Student: The target is an archaeal ArnR1-like winged helix-turn-helix domain-containing protein, possibly just one domain of it. Its site spans helices, a loop and one strand residue.

Target sequence: MGEIEKDIARFILRKLVRHRIWMHKHTSIHNLPKCLPDYLKSKKEVRKVIEALLKDGFLLSKPTNYGLEVSLNIEKKKEIEKIIEGNSL

Starting antibody Fv: VH: QVQLVQSGAEVKKPGASVKVSCKASGYISFNDKINWMRQAPGQGLEWMGWILLNGGYTKYADKFQGRVTFTLDTSISTAYMELSRLRSDDTAVYYCARFSNDDDGLDYWGQGTLVTVSS VL: DVVMTQSPLSLPVTLGQPASISCRSSQSVKDLEDVDELHWYLQKPGQSPQLLIYKVSNRFSGVPDRFSGSGSGTDFTLKISRVEAEDVGVYYCMQDTDDPYTFGQGTKLEIK

Predicted structure:
Amino acid sequence: MGEIEKDIARFILRKLVRHRIWMHKHTSIHNLPKCLPDYLKSKKEVRKVIEALLKDGFLLSKPTNYGLEVSLNIEKKKEIEKIIEGNSL
Amino acid sequence: QVQLVQSGAEVKKPGASVKVSCKASGYISFNDKINWMRQAPGQGLEWMGWILLNGGYTKYADKFQGRVTFTLDTSISTAYMELSRLRSDDTAVYYCARFSNDDDGLDYWGQGTLVTVSS
Amino acid sequence: DVVMTQSPLSLPVTLGQPASISCRSSQSVKDLEDVDELHWYLQKPGQSPQLLIYKVSNRFSGVPDRFSGSGSGTDFTLKISRVEAEDVGVYYCMQDTDDPYTFGQGTKLEIK
Repeated sequence: MGEIEKDIARFILRKLVRHRIWMHKHTSIHNLPKCLPDYLKSKKEVRKVIEALLKDGFLLSKPTNYGLEVSLNIEKKKEIEKIIEGNSL
Repeated sequence: QVQLVQSGAEVKKPGASVKVSCKASGYISFNDKINWMRQAPGQGLEWMGWILLNGGYTKYADKFQGRVTFTLDTSISTAYMELSRLRSDDTAVYYCARFSNDDDGLDYWGQGTLVTVSS
Repeated sequence: DVVMTQSPLSLPVTLGQPASISCRSSQSVKDLEDVDELHWYLQKPGQSPQLLIYKVSNRFSGVPDRFSGSGSGTDFTLKISRVEAEDVGVYYCMQDTDDPYTFGQGTKLEIK
């Protein structure tokens, strides 16, 4: 994961933790860019980060009629906390 | 209308470096990227990477990692590509092109810069 | 790396007749939102490439309606309903779903 992707991942995960979006509580993937700084709002890079977070199990997905919703995976909580603190990705 | 104007042709010896400029005019958004491609004589297009206009983030294709550097001078709306330790197989036309955050592909291209590497 | 394979590589066409160019990717070019990030470019002789079609089927500004694109996933087609002399050049498909971004090898269209 490249430098911009790591920054985007940290902001997304931090937002989801702050809003307590775990397991069965979901949010639309379209809400994830809204709180990013302007220099991280590259649509393509944000999509790549969300896909990587889903593939690696940090996010859980719920398809809906209005698009994809996501939540944090509680089984990855320690790893998520390390990423938010800038210790791993 | 967006326009990308590149610096002129260059002739270099193996082992040297080259720096190609790409000056943008017209509407440029902070989420736009300048992508760099090259095309060897009689061959197809090869993507080298991009620089994001806001924040200066870069992405380099693995093939060029360690030899290419993208930079930006926002005061004159100009992006630069520097390729070091040139080899004869680096002889190509180098293009810059804009990638809009609207995901509309590489919508505006520079005119190309021929770089010839010969002993 | 996603390999983009074009067919044919050389396409001689009679003026006024239709032309069709195939592009196949080694893996799906769909993004997370199920959008195929597949684009078509034309490089006319002595010129820079120019965008024709983005995201499979959307004509870029100023591109005539005789150009159309179709396809999904791994198989894509560019069609020209009636070839004109100005359509001569090399056509490239490109994906930007995965890094590195990759182009097809090109299809040279010429008037026979």

How should I read the comparisons?

Tutor: The structures are computed, so every binding effect is a prediction rather than a measurement. Binder residues carry VH or VL, and numbering runs sequentially along each chain.

Student: What happens with VH Lys33 to Glu and VH Phe99 to Trp?

Tutor: Predicted binding is greatly reduced, with no reliable placement on the target. VH Lys33 originally forms a salt bridge with target Glu45, which glutamate would probably repel. Tryptophan may also disturb the packing against target Lys44.

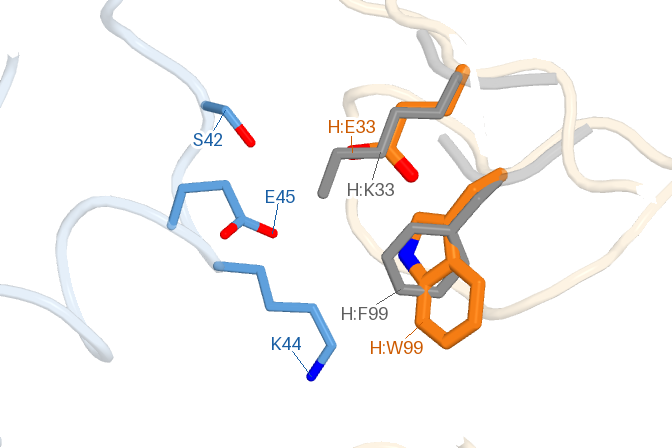
VH Lys33 to Glu and Phe99 to Trp, overlaid on the earlier pose, with old side chains gray, new ones orange, and target Ser42, Lys44 and Glu45 blue. Dashes in these pictures mark polar contacts in a single prediction; the text counts only contacts that most of the models share.

Student: And VH Asn31 to Lys with VH Phe99 to Glu?

Tutor: This variant is predicted to bind much more tightly and becomes the working design. VH Glu99 replaces aromatic packing on target Lys44 with a salt bridge, although VL Asp96 and Tyr101 stop packing there. VH position 31 only grazes the target either way, so the charge pair is the likelier cause.

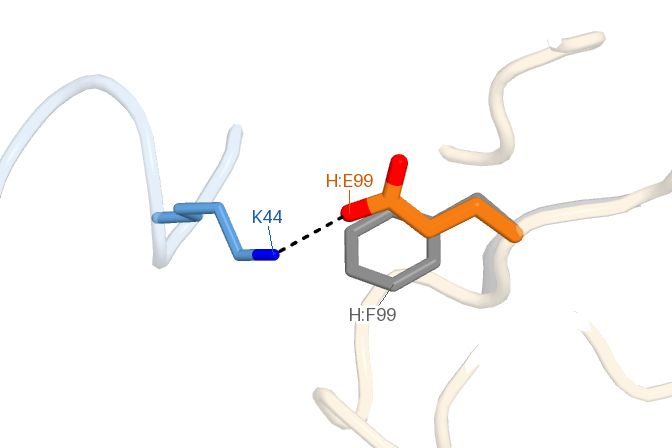
VH Phe99 to Glu beside target Lys44.

Student: What about VH Asp103 to Glu with VL Tyr101 to Met?

Tutor: They are expected to hurt. The longer acid keeps the bridge to target Arg47 and adds packing on Lys43. Methionine, like tyrosine, only brushes the target, but VL Asp96 loses its backbone hydrogen bond to target Lys44, a possible cost.

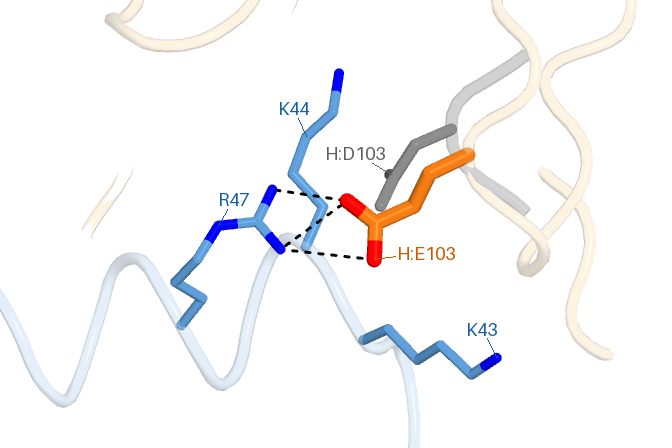
VH Asp103 to Glu near target Lys43, Lys44 and Arg47.

Student: VH Trp50 to Arg and VH Asp103 to Thr?

Tutor: The pair is predicted to impair binding severely, and no dependable complex emerges. It removes both a ring lying against target Glu45 and an acid paired with target Arg47; either loss could matter.

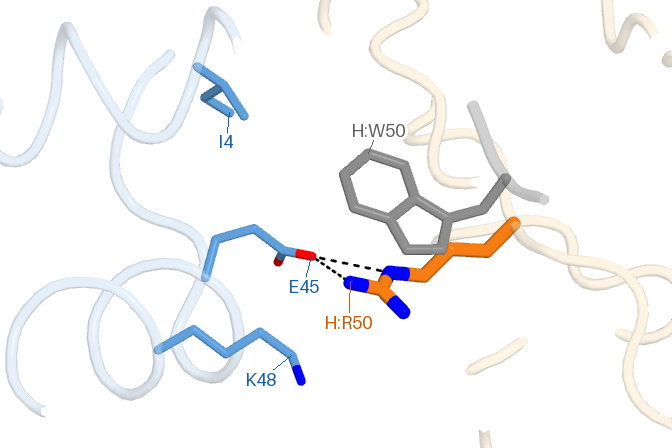
VH Trp50 to Arg near target Ile4, Glu45 and Lys48.

Student: How does VH Lys33 to Tyr fare with VL Glu37 to Asp?

Tutor: Predicted binding falls sharply, leaving the pose uncertain. Tyrosine cannot supply the positive charge facing target Glu45, and the shorter acid may struggle to reach target Arg47.

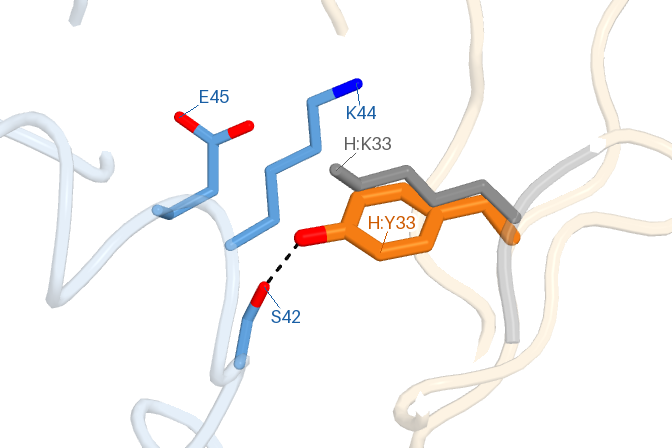
VH Lys33 to Tyr near target Ser42, Lys44 and Glu45.

Student: And VH Leu52 to Asp with VL Glu33 to Asp?

Tutor: That variant is predicted to bind far more weakly. VH position 52 loses its faint contact with target Ile4 and Tyr39. The shortened VL acid only skims target Ile29, and VL Leu32 stops packing on target Leu68. Poorer nonpolar contact in both places may explain it.

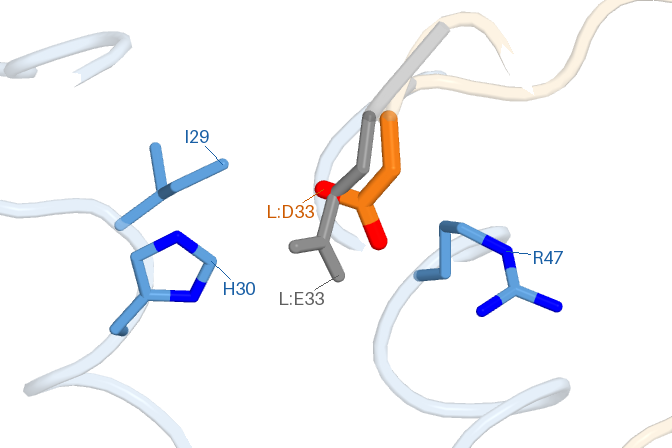
VL Glu33 to Asp near target Ile29, His30 and Arg47.

Student: What about VH Lys31 to Asp and VL Asp99 to Gly?

Tutor: They are expected to hurt badly. VH position 31 stays peripheral, while glycine removes the salt bridge to target Lys48. That bridge may be worth more than relief from the like charge of nearby target Glu5.

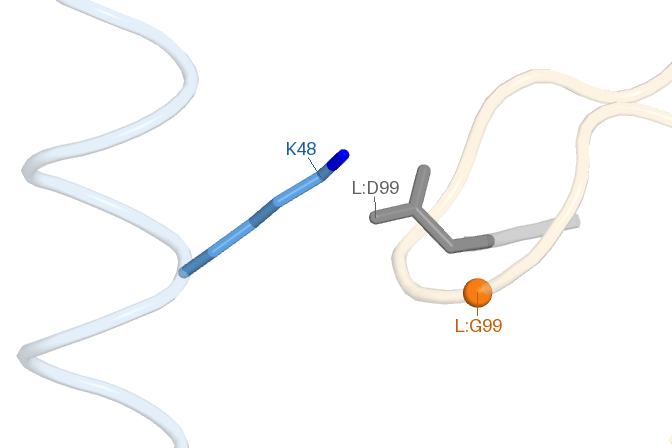
VL Asp99 to Gly beside target Lys48.

Student: Suppose VH Lys33 and VH Tyr57 both change to Phe.

Tutor: Predicted binding is much reduced, without a trustworthy pose. The substitutions remove the charge paired with target Glu45 and the hydroxyl available to hydrogen-bond with target Asp7. Their costs cannot be separated.

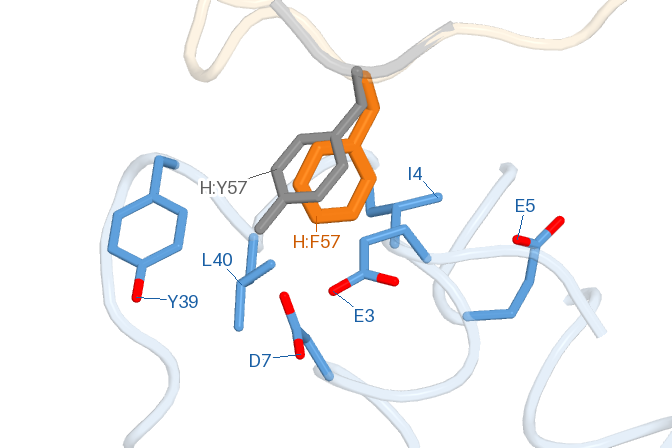
VH Tyr57 to Phe, overlaid on the earlier pose, near target Glu3, Ile4, Asp7, Tyr39 and Leu40.

Student: VH Lys33 to Ala with VH Asp102 to Ser?

Tutor: This is predicted to impair binding greatly, again with no settled placement. Neither small, neutral side chain can keep the original salt bridges, to target Glu45 and Lys43 respectively.

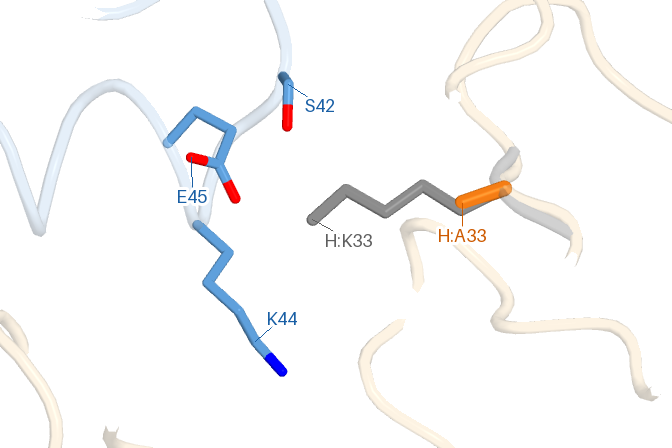
VH Lys33 to Ala, overlaid on the earlier pose, near target Ser42, Lys44 and Glu45.

Student: And VH Lys31 to Asn with VH Lys33 to Phe?

Tutor: The variant is predicted to bind far more weakly and cannot be placed reliably. Every variant replacing VH Lys33 shares this result, suggesting that its bridge to target Glu45 anchors the interface, though it never changes alone.

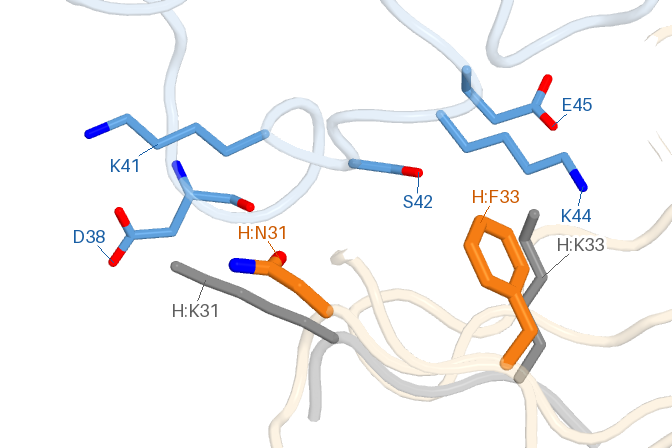
VH Lys33 to Phe and Lys31 to Asn near target Asp38, Lys41 and Glu45.

Student: What if VL Leu32 and VL Thr97 both change to Gln?

Tutor: Predicted binding is reduced. In CDR-L1, leucine nestles against target Ile29, Arg47, Ile50, Glu51 and Leu68, whereas glutamine keeps only the Arg47 packing. VL Gln97 gains a hydrogen bond to target Glu51, apparently too little to repay the lost hydrophobic contact.

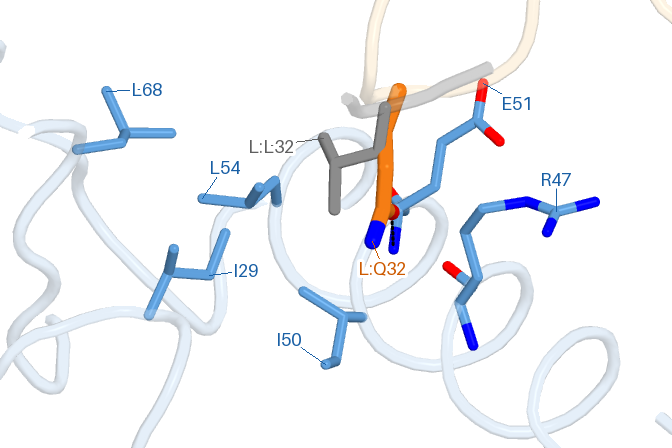
VL Leu32 to Gln among target Ile29, Arg47, Ile50, Glu51 and Leu68.

Student: VH Asn101 to Ser with VL Asp99 to Leu?

Tutor: They are expected to hurt. Serine gives up asparagine's packing on target Lys43 and the hydrogen bond to its backbone. Leucine loses the bridge to target Lys48; VL Asp98 picks that up, seemingly without offsetting both losses.

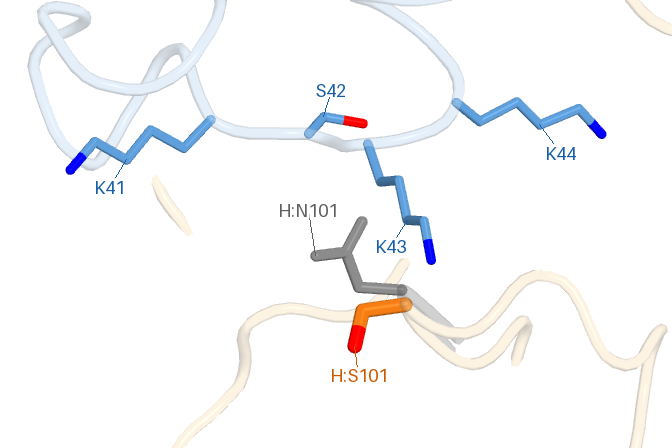
VH Asn101 to Ser near target Lys41, Ser42, Lys43 and Lys44.

Student: How about VH Lys31 to Asn and VL Thr97 to Val?

Tutor: Predicted binding is essentially unchanged, so the working design stays. Asparagine adds a hydrogen bond to the backbone of target Asp38, with no evident net benefit. Valine, like threonine, hardly reaches target Lys48.

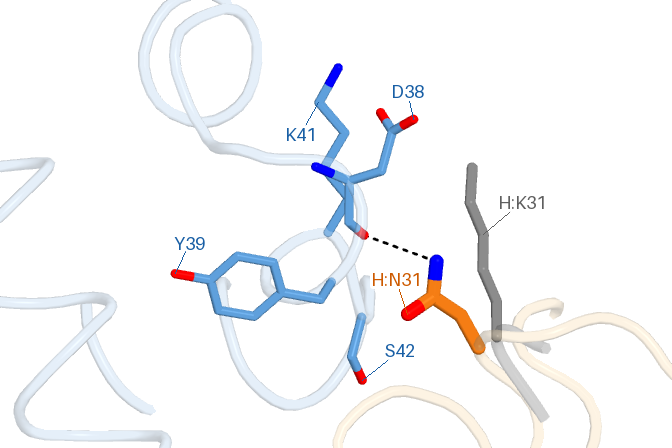
VH Lys31 to Asn near target Asp38, Tyr39, Lys41 and Ser42.

Student: And VL Leu32 to Asn with VL Asp96 to Tyr?

Tutor: These are predicted to impair binding heavily. Asparagine holds target Arg47 but abandons the hydrophobic patch, while tyrosine rests against target Lys44 without the former salt bridge. Both plausibly mismatch the chemistry they face.

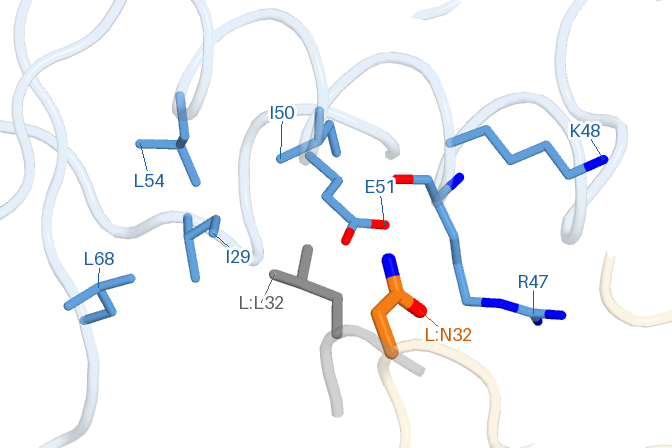
VL Leu32 to Asn among target Ile29, Arg47, Ile50 and Leu68.

Student: What about VH Lys31 to Asn with VH Asn54 to Gly?

Tutor: Predicted binding is improved, and both enter the working design. VH Asn31 hydrogen-bonds to the backbone of target Asp38 and packs against Ser42, while glycine loses most contact with target Tyr39. Since the same asparagine appears in a neutral variant, glycine may contribute, perhaps through backbone freedom in CDR-H2; its contacts do not explain the gain.

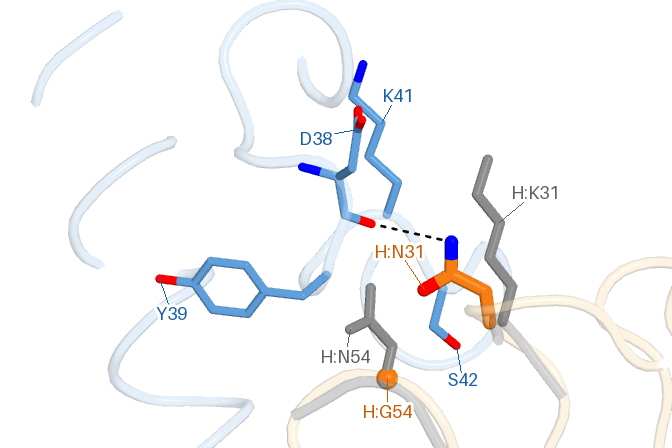
VH Lys31 to Asn and Asn54 to Gly near target Asp38, Tyr39 and Ser42.

Student: VH Leu52 to Tyr with VH Asp102 to Ser?

Tutor: The pair is expected to help, and this becomes the working design. Where leucine scarcely reaches, tyrosine packs against target Ile4, Tyr39 and Ser42 and hydrogen-bonds to the Tyr39 backbone. That seems to outweigh losing the salt bridges from VH Asp102 to target Lys43 and VH Lys59 to target Glu5.

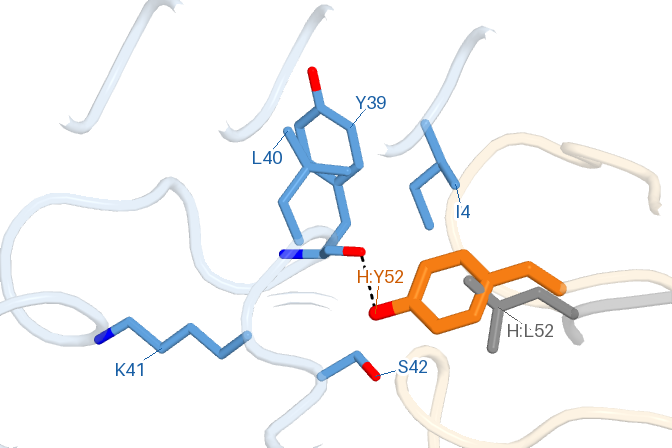
VH Leu52 to Tyr near target Ile4, Tyr39 and Ser42.

Student: And VH Tyr52 to Leu with VH Gly54 to Asn?

Tutor: This variant is predicted to bind much more weakly. The ring's packing and hydrogen bond disappear, and renewed contact between VH Asn54 and target Tyr39 apparently cannot compensate.

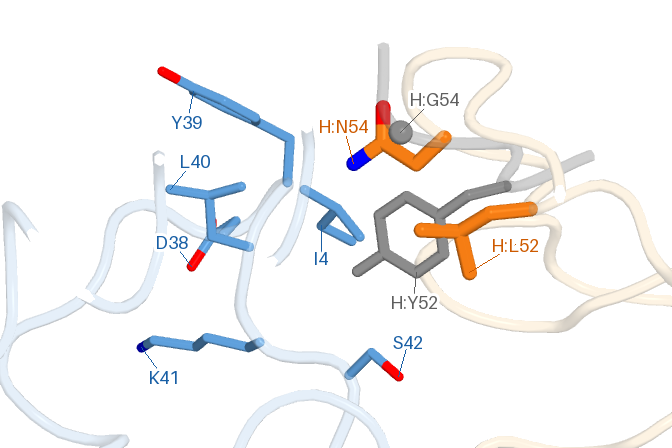
VH Tyr52 to Leu and Gly54 to Asn near target Ile4, Tyr39 and Ser42.

Student: Which design ranks highest overall?

Tutor: The working design carrying VH Leu52 to Tyr, Asn54 to Gly, Phe99 to Glu and Asp102 to Ser. It is predicted to bind far more tightly than the start, with a confidently modeled interface.

Its sequence: VH: QVQLVQSGAEVKKPGASVKVSCKASGYISFNDKINWMRQAPGQGLEWMGWIYLGGGYTKYADKFQGRVTFTLDTSISTAYMELSRLRSDDTAVYYCARESNSDDGLDYWGQGTLVTVSS VL: DVVMTQSPLSLPVTLGQPASISCRSSQSVKDLEDVDELHWYLQKPGQSPQLLIYKVSNRFSGVPDRFSGSGSGTDFTLKISRVEAEDVGVYYCMQDTDDPYTFGQGTKLEIK

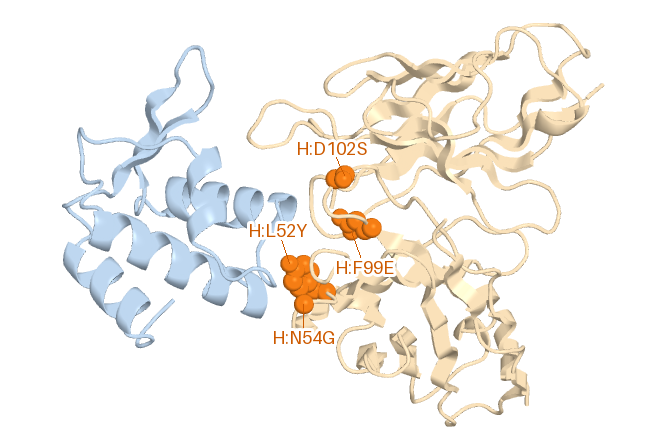
The whole final complex, with the target pale blue, the binder pale orange and side chains differing from the start as orange spheres.

Student: So what does this target want from a binder?

Tutor: The predictions favor matched charges: VH Lys33 facing target Glu45, and acids facing the basic residues around it. VH Glu99 and VL Asp96 meet target Lys44, VH Asp103 and VL Asp31 meet target Arg47, VL Glu37 reaches both, and VL Asp99 pairs with target Lys48.

They also favor hydrophobic VL Leu32 against target Ile29, Ile50 and Leu68, and aromatic VH Trp50 against target Glu45. VH Tyr52 and Tyr57 combine packing around target Ile4 with hydrogen bonds, with small VH Gly54 between them, while VH Asn101 bonds to the target loop's backbone.

Because substitutions come in pairs, individual roles remain inferences. Still, the predictions argue against replacing VH Lys33, making VL Leu32 polar, or removing the acids facing target Lys44, Arg47 and Lys48.